# Reading the interface between a minibinder and CGI121

The target is the EKC/KEOPS complex subunit CGI121 from Mollusca.

Target sequence: MATYKKIRHILYPDLTITLALYTGLESCKVLRKYVMEGEIVASLLKTSMIVDPFQVLTAANKAVHLWQTNNMITKNVHSEILYCLSPSKNISESFRSFGAADSDDSVFVAVVDDAEDKTLNRISEILEQSPTDIDAVASLSDTELISKAYKLTEEELSVYPILDALVSRIAAKEIITAGKGKS

Starting binder: MSEKELKKEEQKELKKRKKEFKKYIKKKEKELEPTASPFQKKVFKEGLKRLKEVDNLEDLVDFSQDMNFFIAYAAYFAETIGKYDKKKFPKLN

Co-folded model of the target and the binder:
Amino acid sequence: MATYKKIRHILYPDLTITLALYTGLESCKVLRKYVMEGEIVASLLKTSMIVDPFQVLTAANKAVHLWQTNNMITKNVHSEILYCLSPSKNISESFRSFGAADSDDSVFVAVVDDAEDKTLNRISEILEQSPTDIDAVASLSDTELISKAYKLTEEELSVYPILDALVSRIAAKEIITAGKGKS
Amino acid sequence: MSEKELKKEEQKELKKRKKEFKKYIKKKEKELEPTASPFQKKVFKEGLKRLKEVDNLEDLVDFSQDMNFFIAYAAYFAETIGKYDKKKFPKLN
């Protein structure tokens, strides 16, 4: 039974986005080393900052869009997913706040264009386990920290699901983030 | 065609496309108004402000793609407010 998702990109249907959750880890250190060394090409996301897989999907759709239009801020589409997920224009802060840490016991994985699950299978081998039910990420969320980071208001949350509020901010980042000149 | 004539023609085309896109943004803003959150209303306001600041066709293309990306997600949630359905997740994407 597959517990991860592979979704075609909304604008570039020949590209896919693979989303997977891993929990019960002793640490993320070995996997993070492979990613930093370029052996694994993936986004390793902090589960406490994620309420639902759709939040990550929105960031990934945006990152691929920026990649395809030559408007990326970071070096590659997988680091761009971390940047797009974050409400901050500070790259280092975005990676620190939304990227998995060595000591984390869970990780949310995103892979752009993972043909035949090659990268996902390699990650499963490194972690010595299969993906967890992806919807379990909701039980790992730190809603208070998320609300603070995205500057969600009590008024908005009283009438809107938190997911809608987050997705709106991720989708609008280039429009509303302050900056003289472009965007 | 002289350099002056090319710049004049480009500015005419830019003004035409900006006017058309402004109408489009206003139309979408009105369509979404019954369900728009305070944040979404702020995005429409900022989008119209930034459109005024666009001064070349390449930047207009980039801006319109960013604005359309936001509008697509706002429209999706307008259809699904109170009815989040994970089965519809891939259809938007």
């Amino acid at each position: 039974m597959a517990t991860y998702k592979k979704i075609r990109h909304i604008l570039y249907p020949d590209l896919t986005i693979t989303l997977a959750l891993y929990t019960g880890l002793e640490s993320c250190k070995v996997l993070r080393k492979y990613v930093m060394e370029g052996e694994i090409v993936a986004s390793l996301l902090k589960t406490s900052m994620i309420v639902d897989p759709f939040q990550v999907l929105t960031a990934a759709n945006k990152a691929v869009h920026l990649w395809q239009t030559n408007n990326m801020i970071t070096k590659n589409v997988h680091s761009e997913i971390l940047y797009c997920l974050s409400p901050s224009k500070n790259i280092s802060e975005s990676f620190r706040s939304f990227g998995a840490a060595d000591s984390d016991d869970s990780v949310f994985v995103a892979v752009v264009d993972d043909a035949e699950d090659k990268t996902l299978n390699r990650i499963s081998e490194i972690l010595e386990q299969s993906p967890t039910d992806i919807d379990a990420v909701a039980s790992l969320s730190d809603t208070e920290l998320i609300s603070k980071a995205y500057k969600l208001t009590e008024e908005e949350l009283s009438v809107y699901p938190i997911l809608d509020a987050l997705v709106s901010r991720i989708a609008a980042k280039e429009i509303i983030t302050a900056g003289k000149g472009k965007s | 065609m002289s350099e002056k004539e090319l710049k004049k023609e480009e500015q005419k085309e830019l003004k035409k496309r900006k006017k058309e896109f402004k109408k489009y943004i206003k139309k979408k803003e009105k369509e979404l108004e019954p369900t728009a959150s305070p944040f979404q209303k702020k995005v429409f306001k900022e989008g119209l402000k930034r459109l005024k600041e666009v001064d070349n066709l390449e930047d207009l293309v980039d801006f319109s793609q960013d604005m359309n990306f936001f509008i697509a997600y706002a429209a999706y949630f307008a259809e699904t407010i109170g009815k989040y359905d994970k089965k519809k997740f891939p259809k938007l994407n």

Every structure and outcome here is a computed prediction, untested by experiment.

## Helix 3 and the C-terminal loop

Problem: Q65, in binder helix 3, rests against target H65. Can we order Q65Y without expecting to lose binding?

Solution: Yes, binding is predicted to improve. Tyrosine keeps target H65 and adds L11, probably because its ring offers a broader packing surface. This candidate becomes the parent sequence, on which the next substitutions are made.

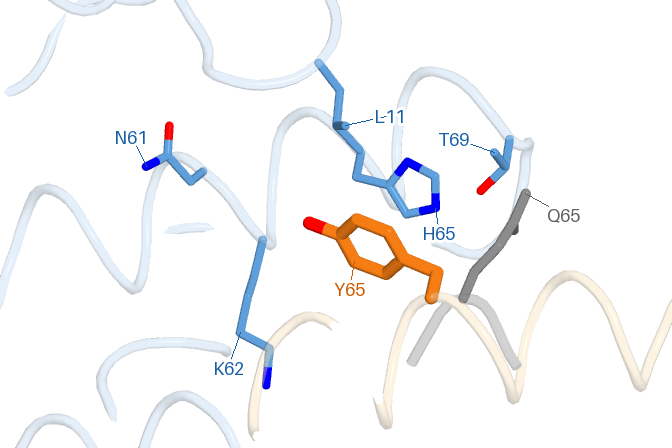
Q65Y, with the old side chain gray, the new one orange, and target residues including L11 and H65 blue. Here and below, any dashes link polar atoms that lie close in one sampled model; only those that persist from model to model count as bonds in the text.

Problem: Binder loop residue P90 has no steady target contact. Is a colleague right to expect P90F to bind more poorly?

Solution: Yes, predicted binding weakens, so proline stays. Phenylalanine does reach target F54 and L57, but proline's restraint on the loop backbone may be worth more.

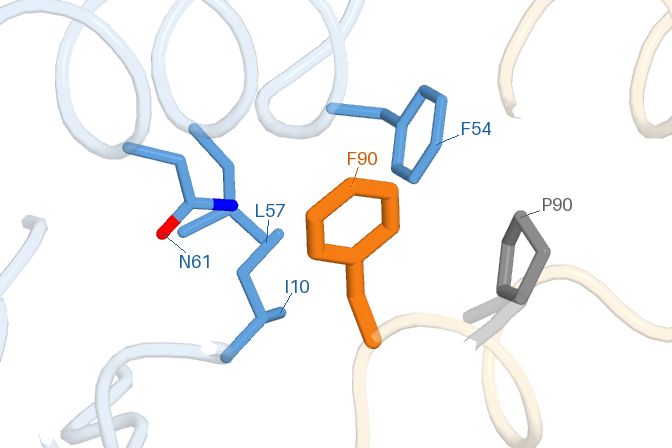
P90F near target F54 and L57, with the old binder laid onto the new pose.

Problem: F77, in binder helix 3, lies against target F54, D164 and V167. What happens to predicted affinity with F77S?

Solution: It holds steady in the model, and the parent sequence is kept. Serine only grazes target D164, and the binder shifts. The contacts do not explain why losing the ring costs so little.

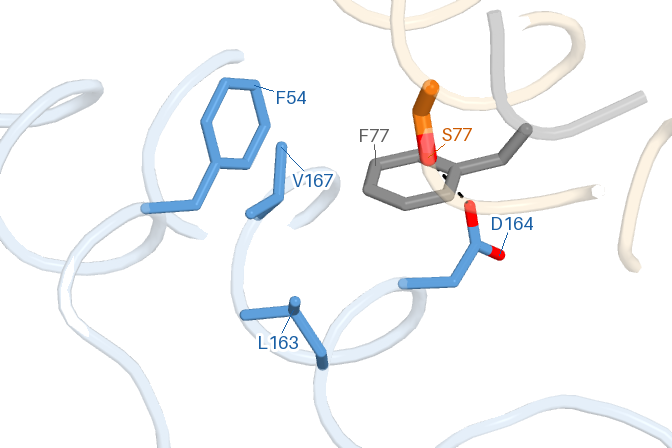
F77S beside target F54, L163, D164 and V167.

Problem: Binder loop residue F89 touches target F54 and L57. Would F89M tighten or loosen the modelled grip?

Solution: Likely neither, and F89 stays. Methionine merely brushes target V159, suggesting that the ring's contacts contribute little.

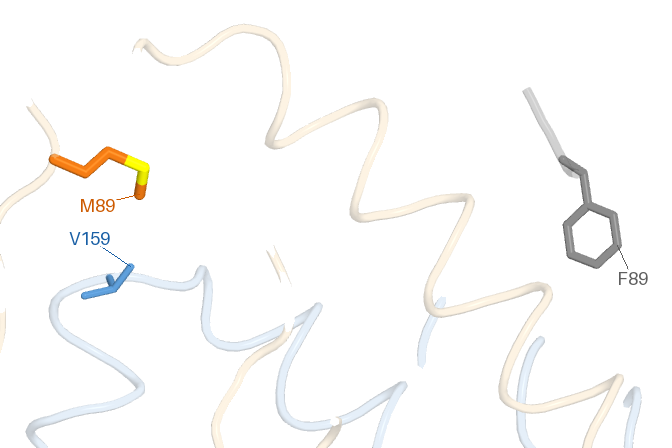
F89M near target V159, with the old binder laid onto the new pose.

Problem: Binder Y65 spans target L11 and H65. Is any binding benefit predicted from Y65T?

Solution: None; it is a large predicted liability. Threonine keeps target H65 but loses L11. It is probably too short, and its branching near the backbone suits helices poorly.

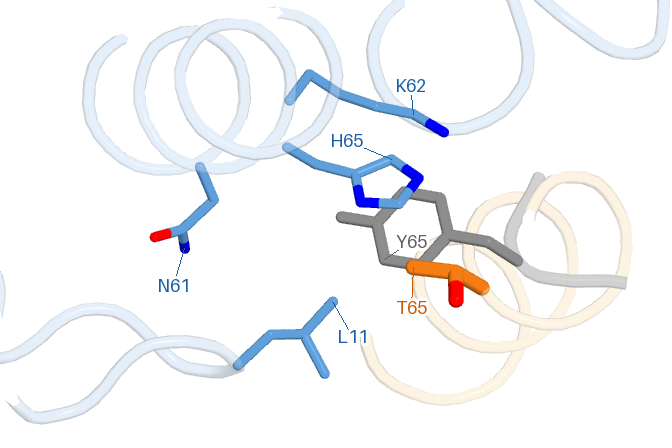
Y65T with target L11, N61, K62 and H65.

## Around helix 2

Problem: F39, in binder helix 2, nestles among target S168, R169, A172 and I176. Does F39L bring stronger predicted binding?

Solution: No, computed binding weakens greatly. Leucine retains only target S168 and R169, the pose shifts, and hydrogen bonds to target Y160 and N61 are lost. The larger ring seems to help seat the whole binder.

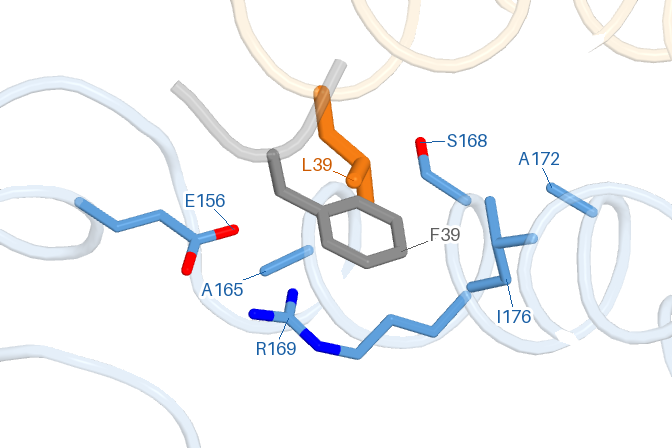
F39L among target S168, R169, A172 and I176.

Problem: In binder helix 2, Q40 hydrogen-bonds to target S168 and E46 touches target I175 and I176. Binder loop residue K86 skims target D52 and D135. Can we order Q40E, E46K and K86S together without expecting a loss?

Solution: Yes, predicted binding improves, and this candidate becomes the parent sequence. E40 keeps the bond to target S168, K46 stays against target I175, and S86 gains a hydrogen bond to target K5. That bond may help, but no substitution can be credited alone.

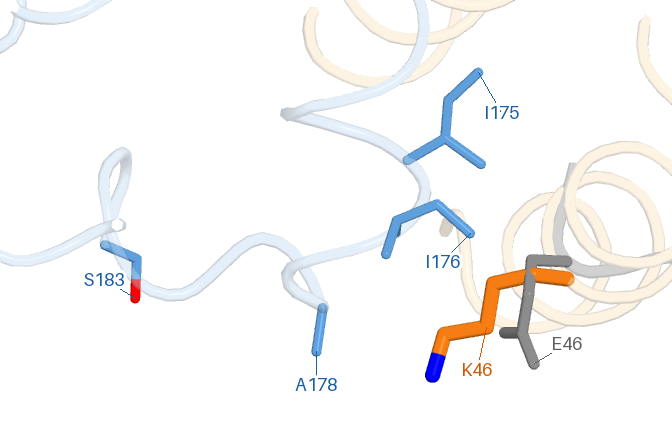
E46K near target I175, I176 and A178.

## Around binder positions 65 and 90

Problem: Binder Y65 touches target L11 and H65. In the binder's loop, K83 has no steady partner and P90 grazes target F54. Is a colleague right to expect poorer binding from Y65I, K83R and P90F together?

Solution: Yes, far poorer in the prediction. I65 makes a backbone hydrogen bond with target H65 and meets target T69 and N71, while R83 brushes target D164. F90 spreads over target K5, I7, L19, P53, F54 and L57. However, the binder shifts and loses its backbone hydrogen bonds with target Y160, which may outweigh that packing.

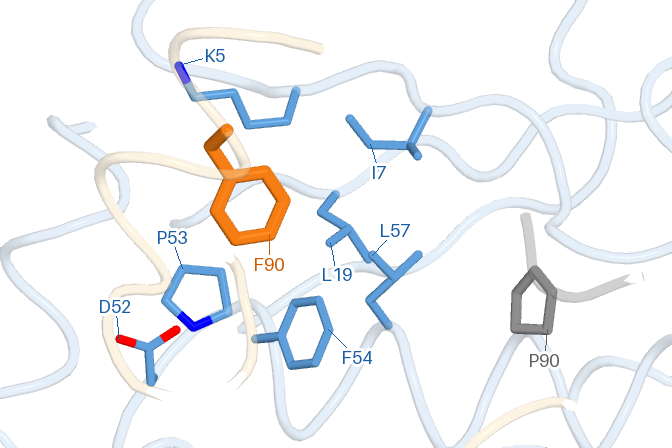
P90F near target K5, I7, F54 and L57, with the old binder laid onto the new pose.

Problem: What happens to predicted affinity when Y65I alone replaces the binder ring lying on target L11 and H65?

Solution: Computed affinity falls sharply. Isoleucine touches target T69 instead. Like threonine, it branches near the backbone and apparently cannot span the surface that tyrosine covers.

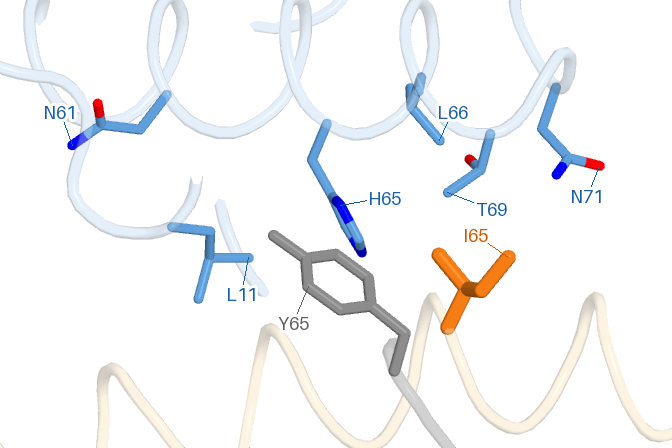
Y65I with target L11, H65 and T69.

Problem: In binder helix 3, V61 has no steady contact and D66 sits against the like-charged target E174. Binder P90 skims target F54. Would V61R, D66A and P90F together tighten or loosen the modelled grip?

Solution: They loosen it greatly in the model. R61 finds no partner, A66 only grazes target A171, E174 and I175, and F90 covers target K5, I7, L19, P53 and L57. Binder Y65 loses target L11, which may contribute, but this candidate cannot separate the causes.

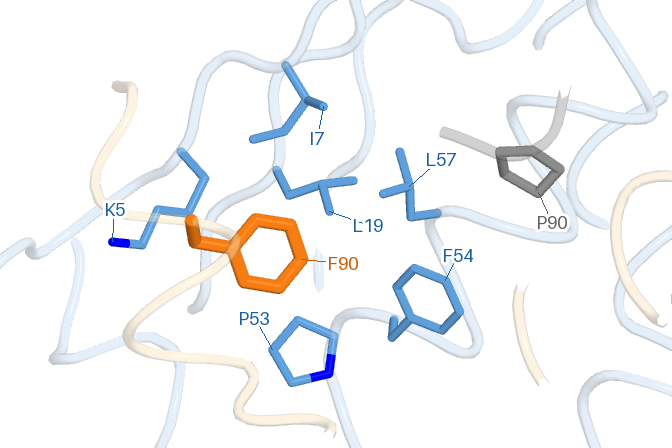
P90F near target I7, L19 and P53, with the old binder laid onto the new pose.

Problem: Binder P90 makes only glancing contact with target F54. Is any benefit predicted from P90F alone in the present parent sequence?

Solution: None; it is again a predicted liability. The ring reaches target K5, I7, P53 and L57, but binder Y76, S86 and F89 lose target F54, K5 and I7, respectively. The new packing seems to come at its neighbours' expense.

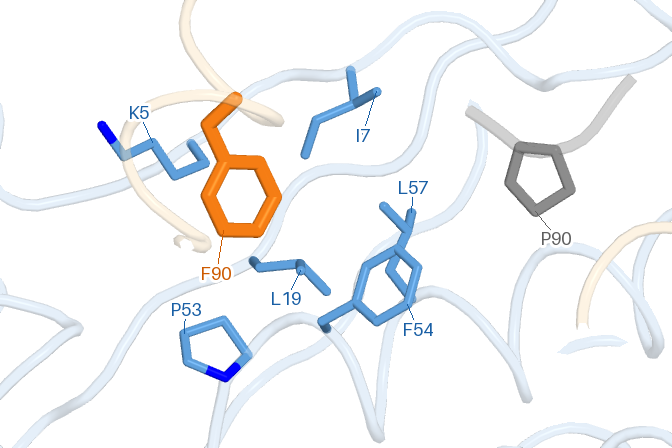
P90F near target K5, I7, P53 and L57, with the old binder laid onto the new pose.

## The helical face and its flanking loops

Problem: Binder loop residue T35 makes a backbone hydrogen bond with target Y160. Binder M67, in helix 3, touches target I175, and binder F89 now lies on target I7, I10 and L57. Do T35F, M67W and F89V together bring stronger predicted binding?

Solution: No, modelled binding is much weaker. W67 keeps target I175, but F35 and V89 have no steady partners. The pose shifts and helix 2 loses packing against target A172, I175 and I176, a plausible cause that cannot be traced to one substitution.

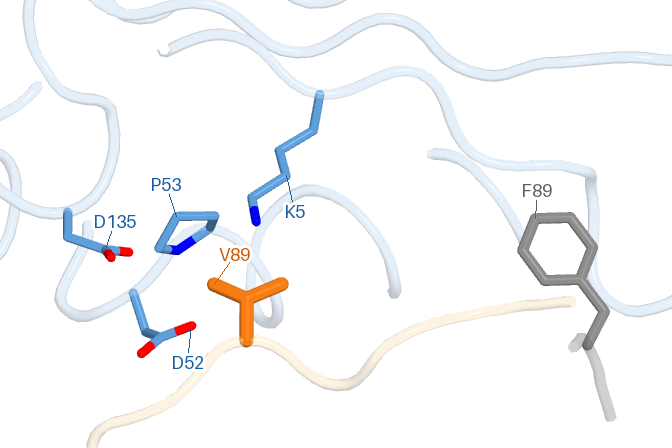
F89V with target K5, D52, P53 and D135, the old binder laid onto the new pose.

Problem: R50, in binder helix 2, hydrogen-bonds to the backbone of target I175 and touches target A178. In helix 3, F69 meets target N61, K62 and A171, and F70 meets target A172. Can we order R50K, F69A and F70E together without expecting a loss?

Solution: No, predicted binding drops steeply. The binder cannot be placed reliably, so its new contacts are unknown. Removing two rings and putting a charge where a nonpolar contact was may undo the interface's centre, though the individual effects are unresolved.

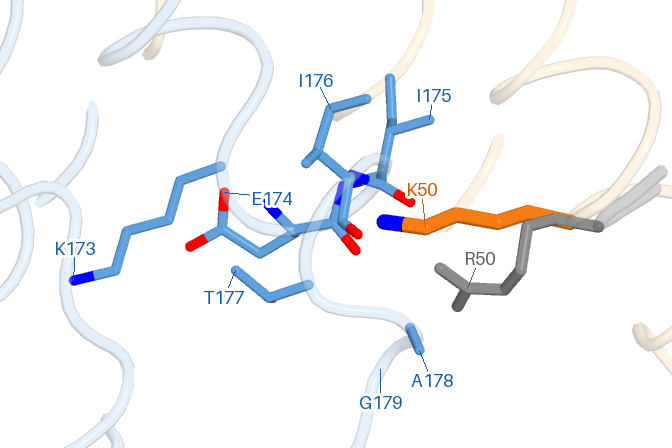
R50K near target I175 and A178, with the variant laid onto the parent sequence's pose.

Problem: Binder D66 presses against target E174, acid beside acid. Is a colleague right to expect D66A alone to bind more poorly?

Solution: Yes, by a wide computed margin. Alanine only brushes target E174 and I175, while binder Y65 loses target L11 and binder S86 loses target K5. Charge alone would suggest a gain, so aspartate may help position helix 3.

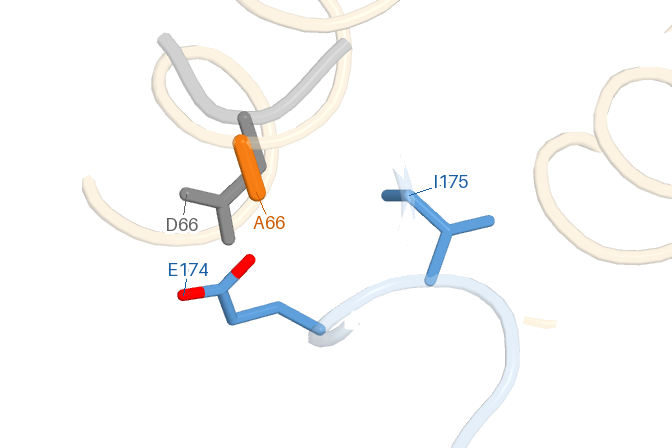
D66A beside target E174 and I175.

Problem: In binder helix 3, E58 has no steady contact, Y65 touches target L11 and H65, and F77 meets target F54, L163, D164 and V167. What happens to predicted affinity with E58D, Y65Q and F77I?

Solution: Modelled affinity falls. D58 remains unengaged, Q65 skims target H65, T69 and N71, and I77 touches target D164, V167 and S168. Reversing the earlier gain at position 65 is a reasonable suspect, although it is not isolated here.

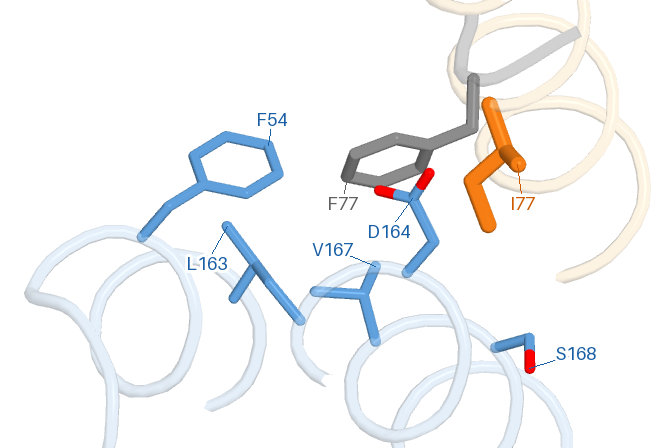
F77I among target F54, D164, V167 and S168.

Problem: Binder F69 lies across target N61, K62 and A171. Would F69G tighten or loosen the modelled grip?

Solution: It loosens the predicted grip severely. Glycine makes no steady contact, and hydrogen bonds to target N61 and N71 disappear. It probably leaves a cavity and makes helix 3 less stable.

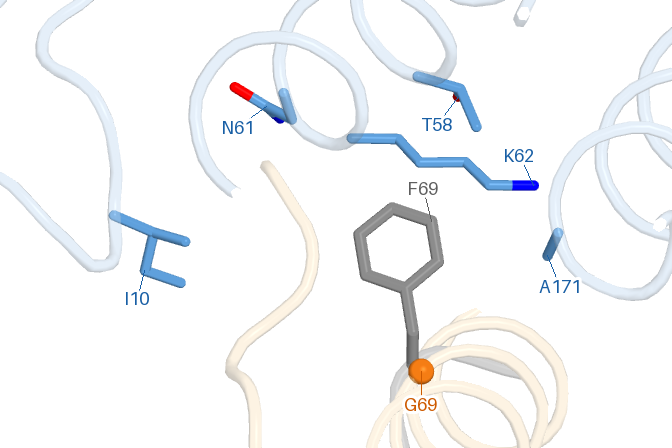
F69G with target N61, K62 and A171.

Problem: E40, in binder helix 2, hydrogen-bonds to target S168. Is any binding benefit predicted from E40L?

Solution: None; the computed penalty is large. Leucine scarcely reaches target S168. Glutamine and glutamate both bond to that serine, so the position appears to need a polar side chain.

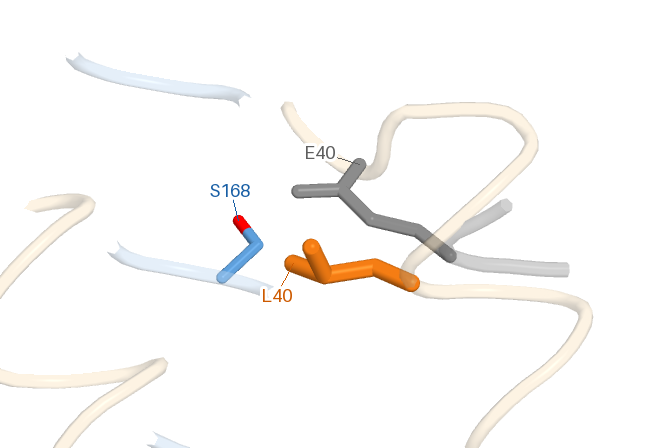
E40L beside target S168.

## What CGI121 wants from a binder

The best candidate carries Q40E, E46K, Q65Y and K86S. It is predicted to bind far better than the starting binder, with a confidently modelled interface.

Final binder: MSEKELKKEEQKELKKRKKEFKKYIKKKEKELEPTASPFEKKVFKKGLKRLKEVDNLEDLVDFSYDMNFFIAYAAYFAETIGKYDSKKFPKLN

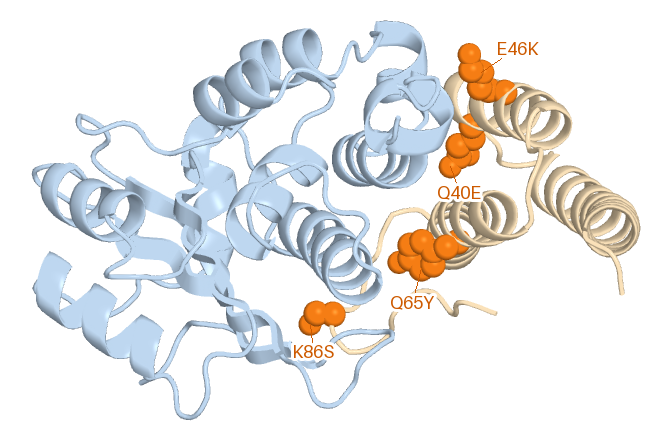
The final complex, with the target pale blue, the binder pale orange, and side chains that differ from the start as orange spheres.

The predictions favor aromatic side chains at three binder positions: F39 against target S168, R169, A172 and I176; Y65 across target L11 and H65; and F69 against target N61, K62 and A171. They also favor a hydrogen-bonding partner for target S168 at binder position 40, and aspartate over alanine at 66 despite the neighbouring acid. Binder K46 and S86 are supported only together with E40. The best model also keeps backbone hydrogen bonds between binder residues 35 to 37 and target Y160.

Binder positions 77 and 89 look more forgiving, at least toward serine and methionine, respectively. The predictions argue against shrinking the three key rings, placing leucine at 40, or replacing P90 with phenylalanine, which adds contacts of its own yet weakens computed binding.